# Fitting an antibody to a J domain surface

A helical surface that mixes acidic, basic and greasy side chains poses a chemical problem: a binder must cover the nonpolar patches without stranding the neighbouring charges away from water. Here that surface belongs to a J domain-containing protein from the TACK group, and the binder is an antibody Fv. Every structure and binding effect below is a computed guess, presumably a sensible one, and none is measured.

Target: MVVHMSIKPIVTREDSLKERALQILNLRYLIEQDIKAAYRRRILEYHPDKHPEDEGNPNKLEEYKNKMMAINEAHELLLDLLQNIKIDRSKYSLLENTGMVQSLLPQNVKPAPLEKTEMELWKERYRDMI

Starting antibody: VH: EVQLVESGGGLVQPGGSLRLSCAASGFDIKSYTMHWVRQAPGKGLEWVGWIKPKTGSTDYADSVKGRFTISADTSKNTAYLQMNSLRAEDTAVYYCARYYFPIDYWGQGTLVTVSS VL: DIQMTQSPSSLSASVGDRVTITCRASQDVRLQLAWYQQKPGKAPKLLIYSADILRSGVPSRFSGSGSGTDFTLTISSLQPEDFATYYCQQYRNSPLTFGQGTKVEIK

Modelled complex:
């Protein structure tokens, strides 16, 4: 008897995005006041108002802009989950970017892995057959 | 120091056209979203539109959509507002502004008067 | 579009008074709410962003609070230089709409 690994899919893509958002905000639980406080704390790390030394450095400002956008996505996702709003994955493309997420985490913390979709697995198999 | 200097305002007849310029100094406009905001005499602030100079992406208020066009020349560090088919209700002081979550610097404004 | 409604439209207060201005959004704007001060004949100035973060250089008598749809700007002890019109603006979604303004007059 062959048991396919799909008979116990434990982690969805949405579960992985939730965990990445928690990692970015350094949270363990979905508590609204903690999400708000963490968002405020993380924004201050990259907002030019609090970093005048980086004015005039376009590469740094672009990096900070992208980091602030990812922090905003994490904030939006966790609040949507608290409000039981269906997750629209198209709104969270930065959370799917493993390099972006890693750039917001401590060096010793790895981003939660994303499960490959059946389409991604099929594309991988098809590429090798050519 | 961040500075934004608008120019090109003036008197124009209804149906006419006018082009405003926003010369930026102290920062590179490619790193920001640039906004236009207007204020009719004695009235509140009304958002007009924005441009992301790096990509050319824009958005506009419904009241000006199809008549106004925002553009940027990154080599001159300048944003522009092209206003066509002007109406009396477009009479306002026009501000350009730098956006970095949220608008953080404003120009001094330039007055546009649309009158027959 | 997200409509922003300020209250009151105008107020008069004495130097030293505590002043409270409210801003209500027609839709949830999270923490993406800014407050601006505009004095006659001048461009607006940013006071507060992210609902309650005070911009560097803004006096500590200014504070913001709220999230979602209901927001408040407070001036704890009104000073003569605080005579101005105050605007809220949401920046969660384009178009980035302003409240209609609150004029503060000092007596």
């Amino acid at each position: 008897m062959v048991v396919h690994m799909s008979i116990k899919p434990i982690v969805t893509r949405e579960d992985s995005l939730k965990e990445r958002a928690l990692q970015i905000l350094n949270l363990r639980y979905l508590i609204e006041q903690d999400i708000k406080a963490a968002y405020r704390r993380r924004i201050l790390e990259y907002h030019p108002d609090k970093h005048p030394e980086d004015e005039g450095n376009p590469n740094k400002l672009e990096e900070y802009k992208n980091k602030m956008m990812a922090i905003n996505e994490a904030h939006e996702l966790l609040l949507d989950l608290l409000q039981n709003i269906k997750i629209d994955r198209s709104k969270y493309s930065l959370l799917e970017n493993t390099g972006m997420v890693q750039s917001l985490l401590p060096q010793n913390v790895k981003p939660a892995p994303l499960e490959k979709t059946e389409m991604e697995l099929w594309k991988e198999r098809y590429r090798d057959m050519i | 120091e961040v500075q934004l200097v608008e120019s090109g305002g003036g008197l124009v007849q209804p149906g006419g056209s006018l082009r405003l310029s926003c010369a930026a100094s102290g920062f590179d406009i490619k790193s920001y979203t640039m906004h236009w905001v207007r204020q009719a005499p004695g009235k509140g602030l009304e958002w007009v539109g924005w441009i992301k100079p790096k990509t050319g992406s824009t958005d506009y208020a419904d009241s000006v959509k199809g008549r106004f066009t925002i553009s940027a020349d990154t080599s001159k560090n300048t944003a522009y507002l092209q206003m066509n088919s002007l109406r009396a209700e477009d009479t306002a002081v026009y501000y350009c502004a730098r956006y970095y979550f949220p608008i953080d610097y404003w120009g001094q404004g330039t007055l546009v008067t649309v009158s027959s | 579009d997200i409509q922003m409604t300020q209250s009151p439209s105008s107020l008069s207060a004495s130097v030293g008074d505590r002043v409270t201005i409210t801003c209500r959004a027609s839709q949830d704007v999270r923490l993406q709410l800014a407050w601006y001060q505009q004095k006659p004949g001048k461009a607006p100035k940013l006071l507060i962003y992210s609902a309650d973060i005070l911009r560097s250089g803004v006096p500590s008598r200014f504070s913001g609070s709220g999230s979602g749809t209901d927001f408040t700007l407070t001036i704890s002890s009104l000073q003569p230089e605080d005579f101005a019109t105050y605007y809220c603006q949401q920046y969660r979604n384009s178009p980035l709409t302003f409240g209609q303004g609150t004029k503060v007059e000092i007596k």

H: and L: mark the antibody's heavy and light chains, and residues without a prefix belong to the target. Numbering runs sequentially along each chain. Each mutant is compared with the parent, the best design so far.

## The heavy-chain edge and light-chain face

Q: What does H:Ser31→Ile do in CDR-H1?

A: It is predicted to boost binding. Serine only grazes Pro58, Leu61 and Lys65, whereas isoleucine rests against Pro58, Leu61 and Glu62, and its backbone hydrogen-bonds to Lys65. H:Tyr32 loses contact with Leu61, but the branched hydrocarbon probably covers this patch well enough to compensate. This mutant becomes the parent.

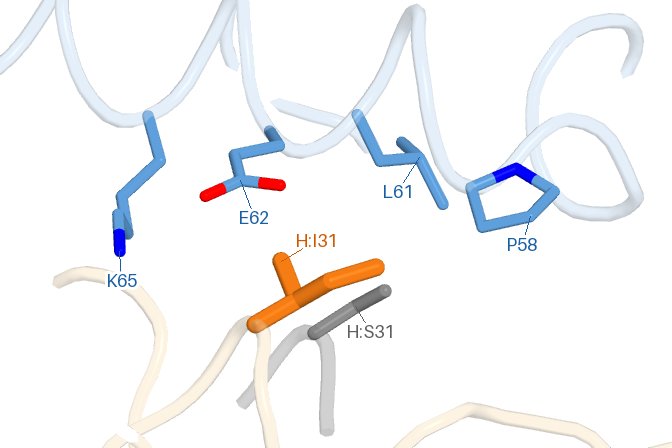
H:Ser31→Ile, with the old side chain gray, the new one orange, and target residues Pro58, Leu61, Glu62 and Lys65 blue. In every panel, a dashed line is a polar contact in that particular model; the description keeps to bonds found in a majority of the models.

Q: How does L:Leu31→Glu/L:Tyr49→Trp, in CDR-L1 and the framework, fare?

A: The pair is predicted to diminish binding, so the parent stays. Glutamate gains a salt bridge to Lys36 and a hydrogen bond to His75, but gives up leucine's packing against Tyr39, Arg40 and His75. Tryptophan keeps His47 and reaches Ile43 and Leu44, while losing tyrosine's hydrogen bond to Asp49. Either trade could be responsible.

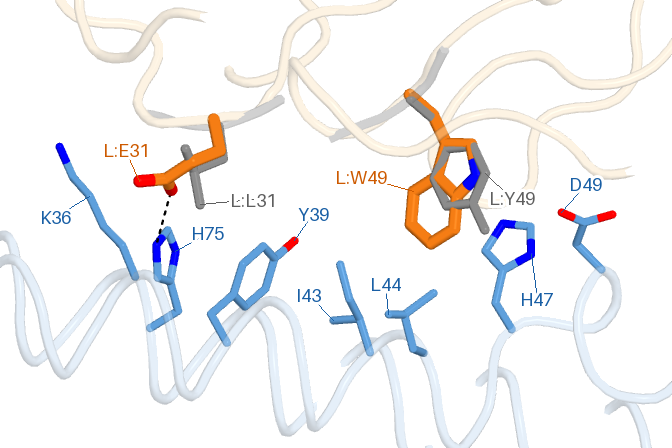
L:Leu31→Glu/L:Tyr49→Trp with Lys36, Tyr39, Ile43, Leu44, His47, Asp49 and His75.

Q: What follows from H:Ile31→Ser/L:Ser94→Asn?

A: Diminished binding is the prediction. In CDR-L3, neither L:Ser94 nor its replacement touches the target steadily. The likelier cause is the return to serine in CDR-H1, which surrenders the packing on Pro58, Leu61 and Glu62. The parent keeps its isoleucine.

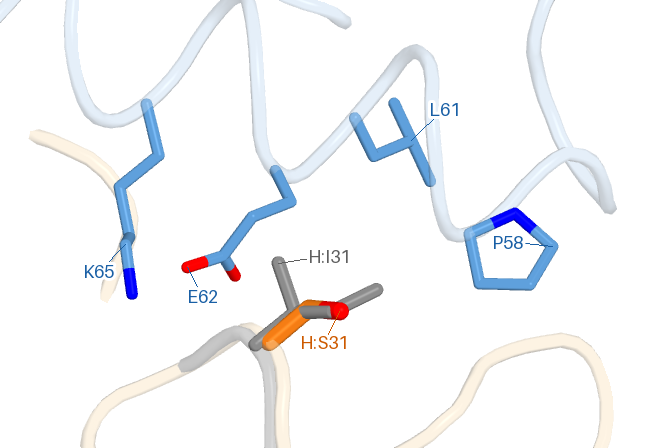
H:Ile31→Ser beside Pro58, Leu61, Glu62 and Lys65.

## Around CDR-H3 and CDR-L2

Q: What happens with H:Phe101→Ser/L:Ser56→His?

A: This mutant is predicted to diminish binding greatly and is dropped. In the parent, H:Phe101 of CDR-H3 lies against Lys65, Met68 and Met69, while L:Ser56 of CDR-L2 hydrogen-bonds to Asp49 and Lys50. The mutant cannot be placed reliably on the target, so its contacts are unknown. Plausibly serine leaves the methionines uncovered, or histidine crowds a site suited to a small hydroxyl.

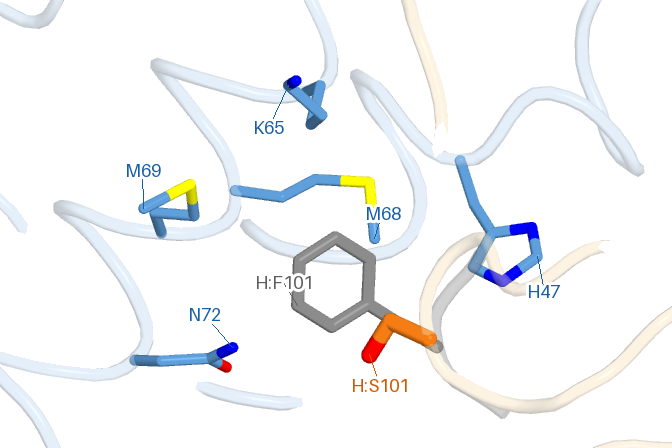
H:Phe101→Ser with His47, Lys65, Met68, Met69 and Asn72.

Q: What about L:Asp52→Tyr/L:Arg92→His, in CDR-L2 and CDR-L3?

A: Predicted binding is sharply diminished, and the parent stands. L:Asp52 forms a salt bridge with Arg40, and L:Arg92 with Glu76, although it also sits near the like-charged Lys91. No trustworthy complex emerges for the mutant, but largely neutral replacements would be expected to forfeit those charge pairs.

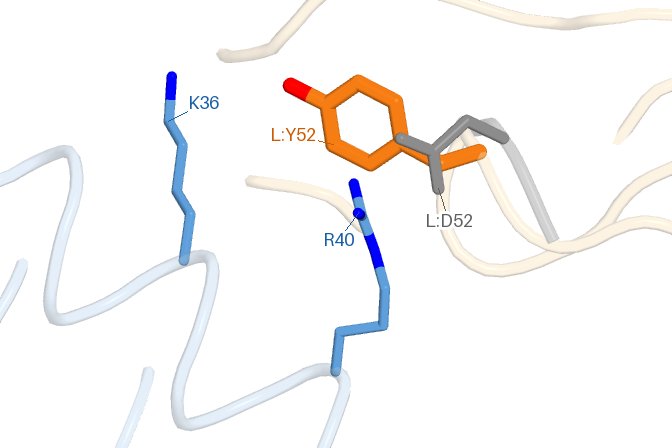
L:Asp52→Tyr near Lys36 and Arg40.

Q: How does H:Ile31→Asn/L:Leu54→Ile compare with the parent?

A: It is predicted to diminish binding and is not kept. The backbone hydrogen bond from L:Leu54 to Lys50 survives the swap, and H:Arg98 gains a salt bridge to Glu55. Asparagine, however, merely brushes Pro58, Glu62 and Lys65. It resembles isoleucine in size yet behaves like serine, suggesting that nonpolar character matters here.

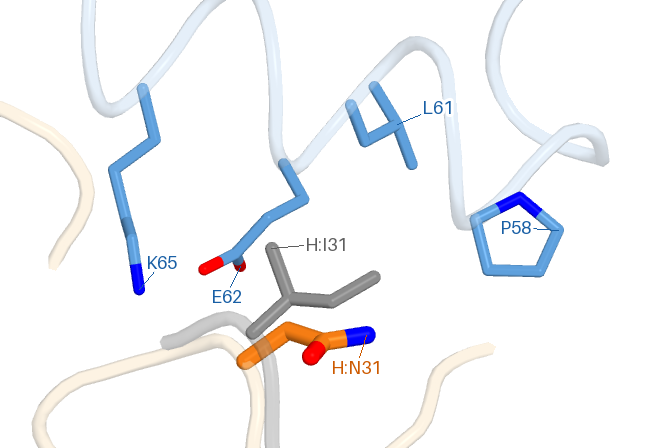
H:Ile31→Asn beside Pro58, Leu61, Glu62 and Lys65.

Q: What is the effect of H:Phe101→Leu/L:Tyr49→Arg?

A: Together they are predicted to diminish binding severely, and neither is retained. The parent's phenylalanine covers Met68 and Met69, and its tyrosine lies against His47 and Asp49. Leucine is greasy but smaller, and arginine could in principle pair with Asp49, yet the mutant's placement is uncertain. One or both sites may need an aromatic ring.

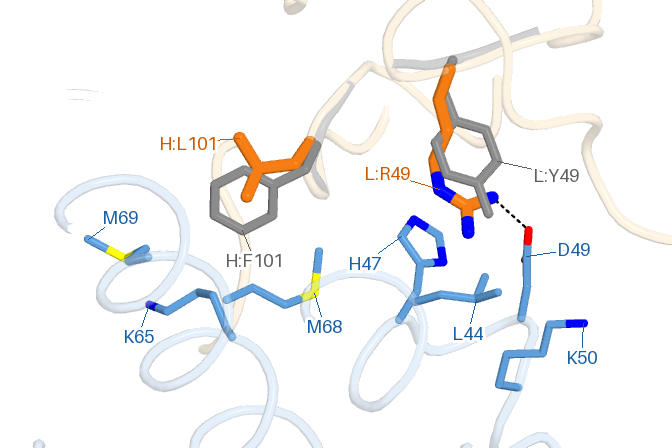
H:Phe101→Leu/L:Tyr49→Arg with His47, Asp49, Lys65, Met68 and Met69.

## CDR-L1 and the aromatic centre

Q: What does L:Leu31→His do by itself?

A: This change is predicted to diminish binding greatly, so leucine stays. Histidine still touches Lys36 and His75, even hydrogen-bonding to the latter, but loses Tyr39 and Arg40. Nearby, L:Gln32 loses its hydrogen bond to Tyr39, and L:Asp52 its packing on Arg40. As with glutamate, a new polar contact seems a poor substitute for leucine's fit.

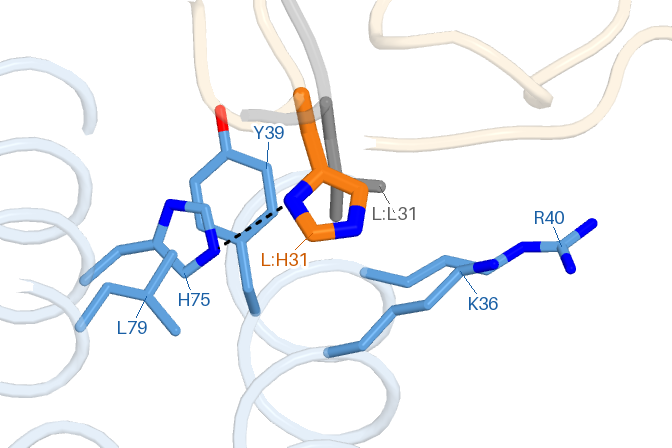
L:Leu31→His among Lys36, Tyr39, Arg40, His75 and Leu79.

Q: Where does H:Tyr100→Phe/L:Arg55→Lys, in CDR-H3 and CDR-L2, lead?

A: The prediction is a boost in binding, and both changes carry forward. Without the hydroxyl, the ring gives up hydrogen bonds to the backbones of Leu61 and Lys65. It exchanges Met68 for Tyr64 while staying against Pro48 and Lys65. Lysine forms a salt bridge with Asp49, which arginine hardly reaches, although L:Ser56 loses its bond to Lys50. Better ring seating, the new charge pair or both could explain the gain.

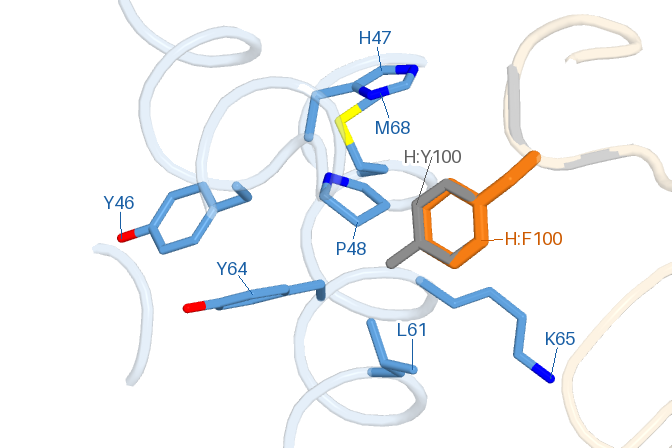
H:Tyr100→Phe with His47, Pro48, Leu61, Tyr64, Lys65 and Met68.

Q: How does H:Phe100→Tyr/L:Asp52→Tyr turn out?

A: Modelled binding is much diminished, leaving the parent in place. H:Tyr100 recovers its earlier contacts and leaves Tyr64, while L:Tyr52 leans on Arg40 without aspartate's salt bridge. Both mutants carrying L:Tyr52 fare very poorly, which casts suspicion on the missing negative charge, though neither isolates it.

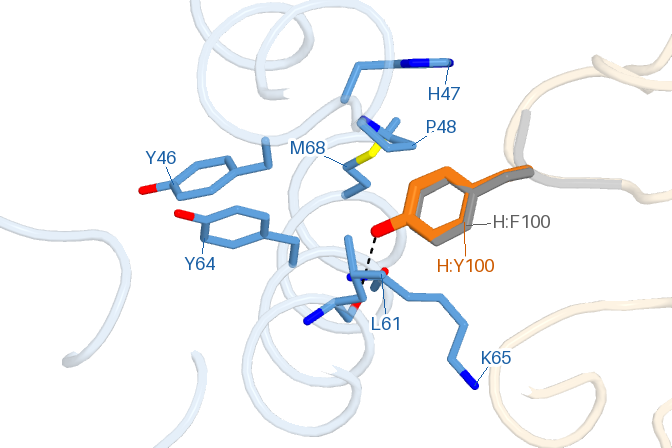
H:Phe100→Tyr with His47, Pro48, Leu61, Tyr64, Lys65 and Met68.

Q: What comes of L:Leu31→Ile/L:Tyr49→Met?

A: The combination is predicted to diminish binding steeply and is set aside. Isoleucine keeps Lys36 and Tyr39 but trades His75 for Arg40. Methionine touches His47 but loses tyrosine's packing and hydrogen bond with Asp49. The bonds from L:Gln32 to Tyr39 and L:Leu54 to Lys50 also vanish, despite gains elsewhere. Hydrophobicity alone appears insufficient at one or both positions.

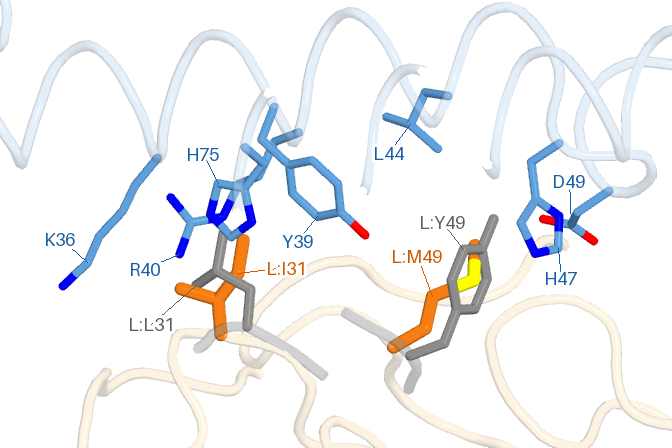
L:Leu31→Ile/L:Tyr49→Met with Lys36, Tyr39, Arg40, His47, Asp49 and His75.

Q: And L:Tyr49→Gln/L:Ser56→Lys?

A: These changes are also predicted to diminish binding greatly, and the parent is unchanged. Glutamine hydrogen-bonds to His47 but lacks the ring's packing, and lysine scarcely meets Asp49, where serine bonds to both side chain and backbone. H:Phe100 and H:Phe101 lose their backbone hydrogen bonds to His47 too, so the disturbance seems to spread into the heavy chain.

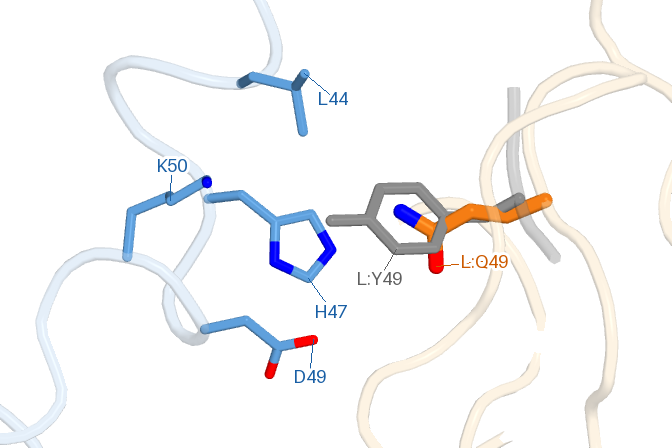
L:Tyr49→Gln near Leu44, His47, Asp49 and Lys50.

## The surfaces around Tyr39 and Pro48

Q: What does L:Gln32→Arg/L:Lys55→Arg do?

A: It is predicted to boost binding and becomes the parent. In CDR-L1, L:Arg32 preserves glutamine's hydrogen bond to Tyr39, adds others to His75 and the backbone of Asn72, lies along Asn72 and forms a salt bridge with Glu76. The backbone of L:Gly66 also gains a bond to Lys36. Since restoring L:Arg55 sacrifices the Asp49 salt bridge, the long, positive L:Arg32 is the likelier source of the gain, though it is not tested alone.

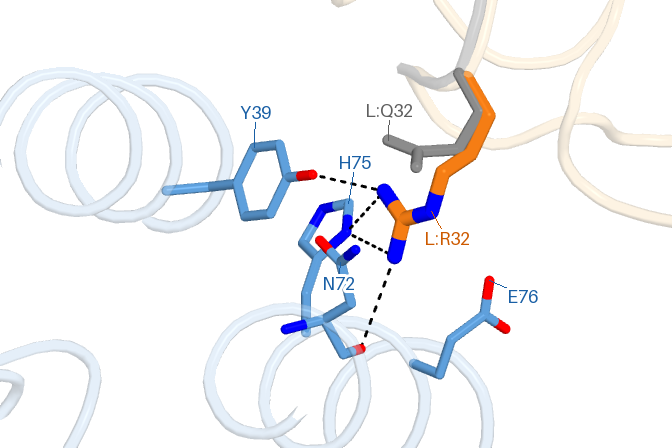
L:Gln32→Arg with Tyr39, Asn72, His75 and Glu76.

Q: How does L:Leu31→Tyr/L:Ile53→Tyr fare?

A: Binding is predicted to be heavily diminished, so neither change is adopted. In the parent, L:Leu31 fits against Lys36, Tyr39 and His75, and L:Ile53 of CDR-L2 against Arg40, Ile43 and Leu44. The mutant has no dependable modelled arrangement, so crowding by the larger rings is only a possible explanation.

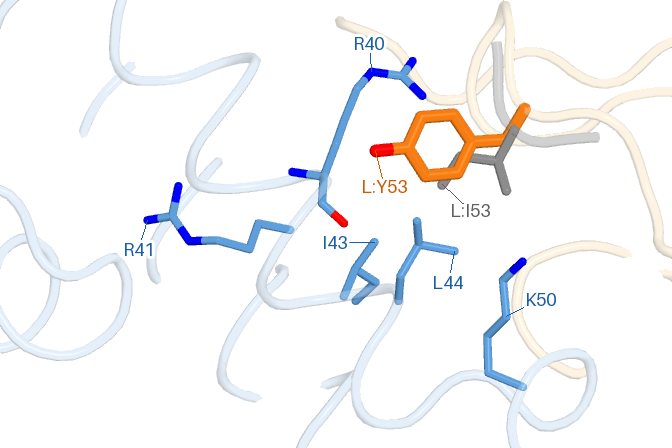
L:Ile53→Tyr beside Arg40, Arg41, Ile43, Leu44 and Lys50.

Q: What happens with H:Phe100→Arg?

A: Arginine is predicted to diminish binding drastically, and phenylalanine stays. The ring nestles among Pro48, Tyr64 and Lys65. The mutant's contacts cannot be assigned with confidence, but a flexible cation probably suits this site poorly, as it replaces aromatic packing and brings positive charge toward Lys65.

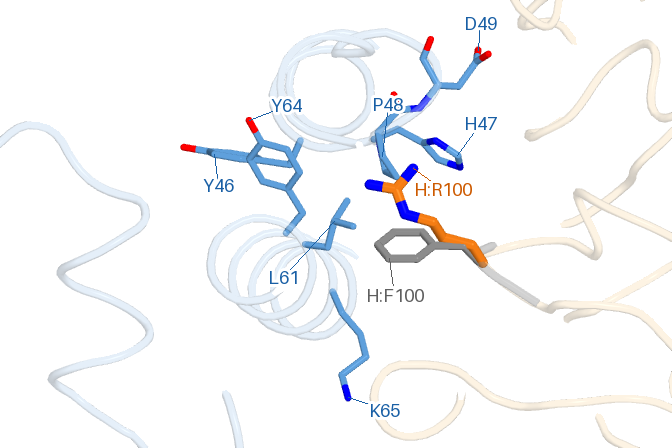
H:Phe100→Arg laid onto the parent's pose, with His47, Pro48, Tyr64 and Lys65.

## The whole interface

The best design carries H:Ser31→Ile/H:Tyr100→Phe/L:Gln32→Arg, which together are predicted to boost binding greatly over the start.

Its sequence: VH: EVQLVESGGGLVQPGGSLRLSCAASGFDIKIYTMHWVRQAPGKGLEWVGWIKPKTGSTDYADSVKGRFTISADTSKNTAYLQMNSLRAEDTAVYYCARYFFPIDYWGQGTLVTVSS VL: DIQMTQSPSSLSASVGDRVTITCRASQDVRLRLAWYQQKPGKAPKLLIYSADILRSGVPSRFSGSGSGTDFTLTISSLQPEDFATYYCQQYRNSPLTFGQGTKVEIK

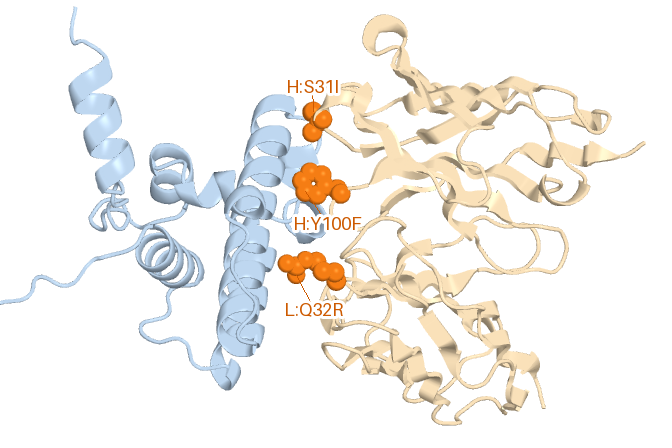
The final complex, with the target pale blue, the binder pale orange and side chains that differ from the start as orange spheres.

On the heavy chain, the predictions favor nonpolar cover: H:Ile31 on Pro58 and Leu61, H:Phe100 against Pro48 and Tyr64, and H:Phe101 over Met68 and Met69, with the CDR-H3 backbone bonded to His47.

On the light chain, they favor matched charges around closely fitted packing. L:Arg30, L:Arg32 and L:Arg92 meet Glu76, with L:Arg30 also reaching Asp80, while L:Asp52 pairs with Lys36 and Arg40. L:Leu31 and L:Ile53 supply aliphatic contact, and L:Tyr49 and L:Ser56 offer hydroxyls to Asp49.

The predictions argue against polar replacements for H:Ile31 or L:Leu31 and against arginine in place of H:Phe100. They also discourage shrinking H:Phe101, replacing L:Tyr49, enlarging L:Ile53 or L:Ser56, and neutralizing L:Asp52, although those warnings rest on paired changes.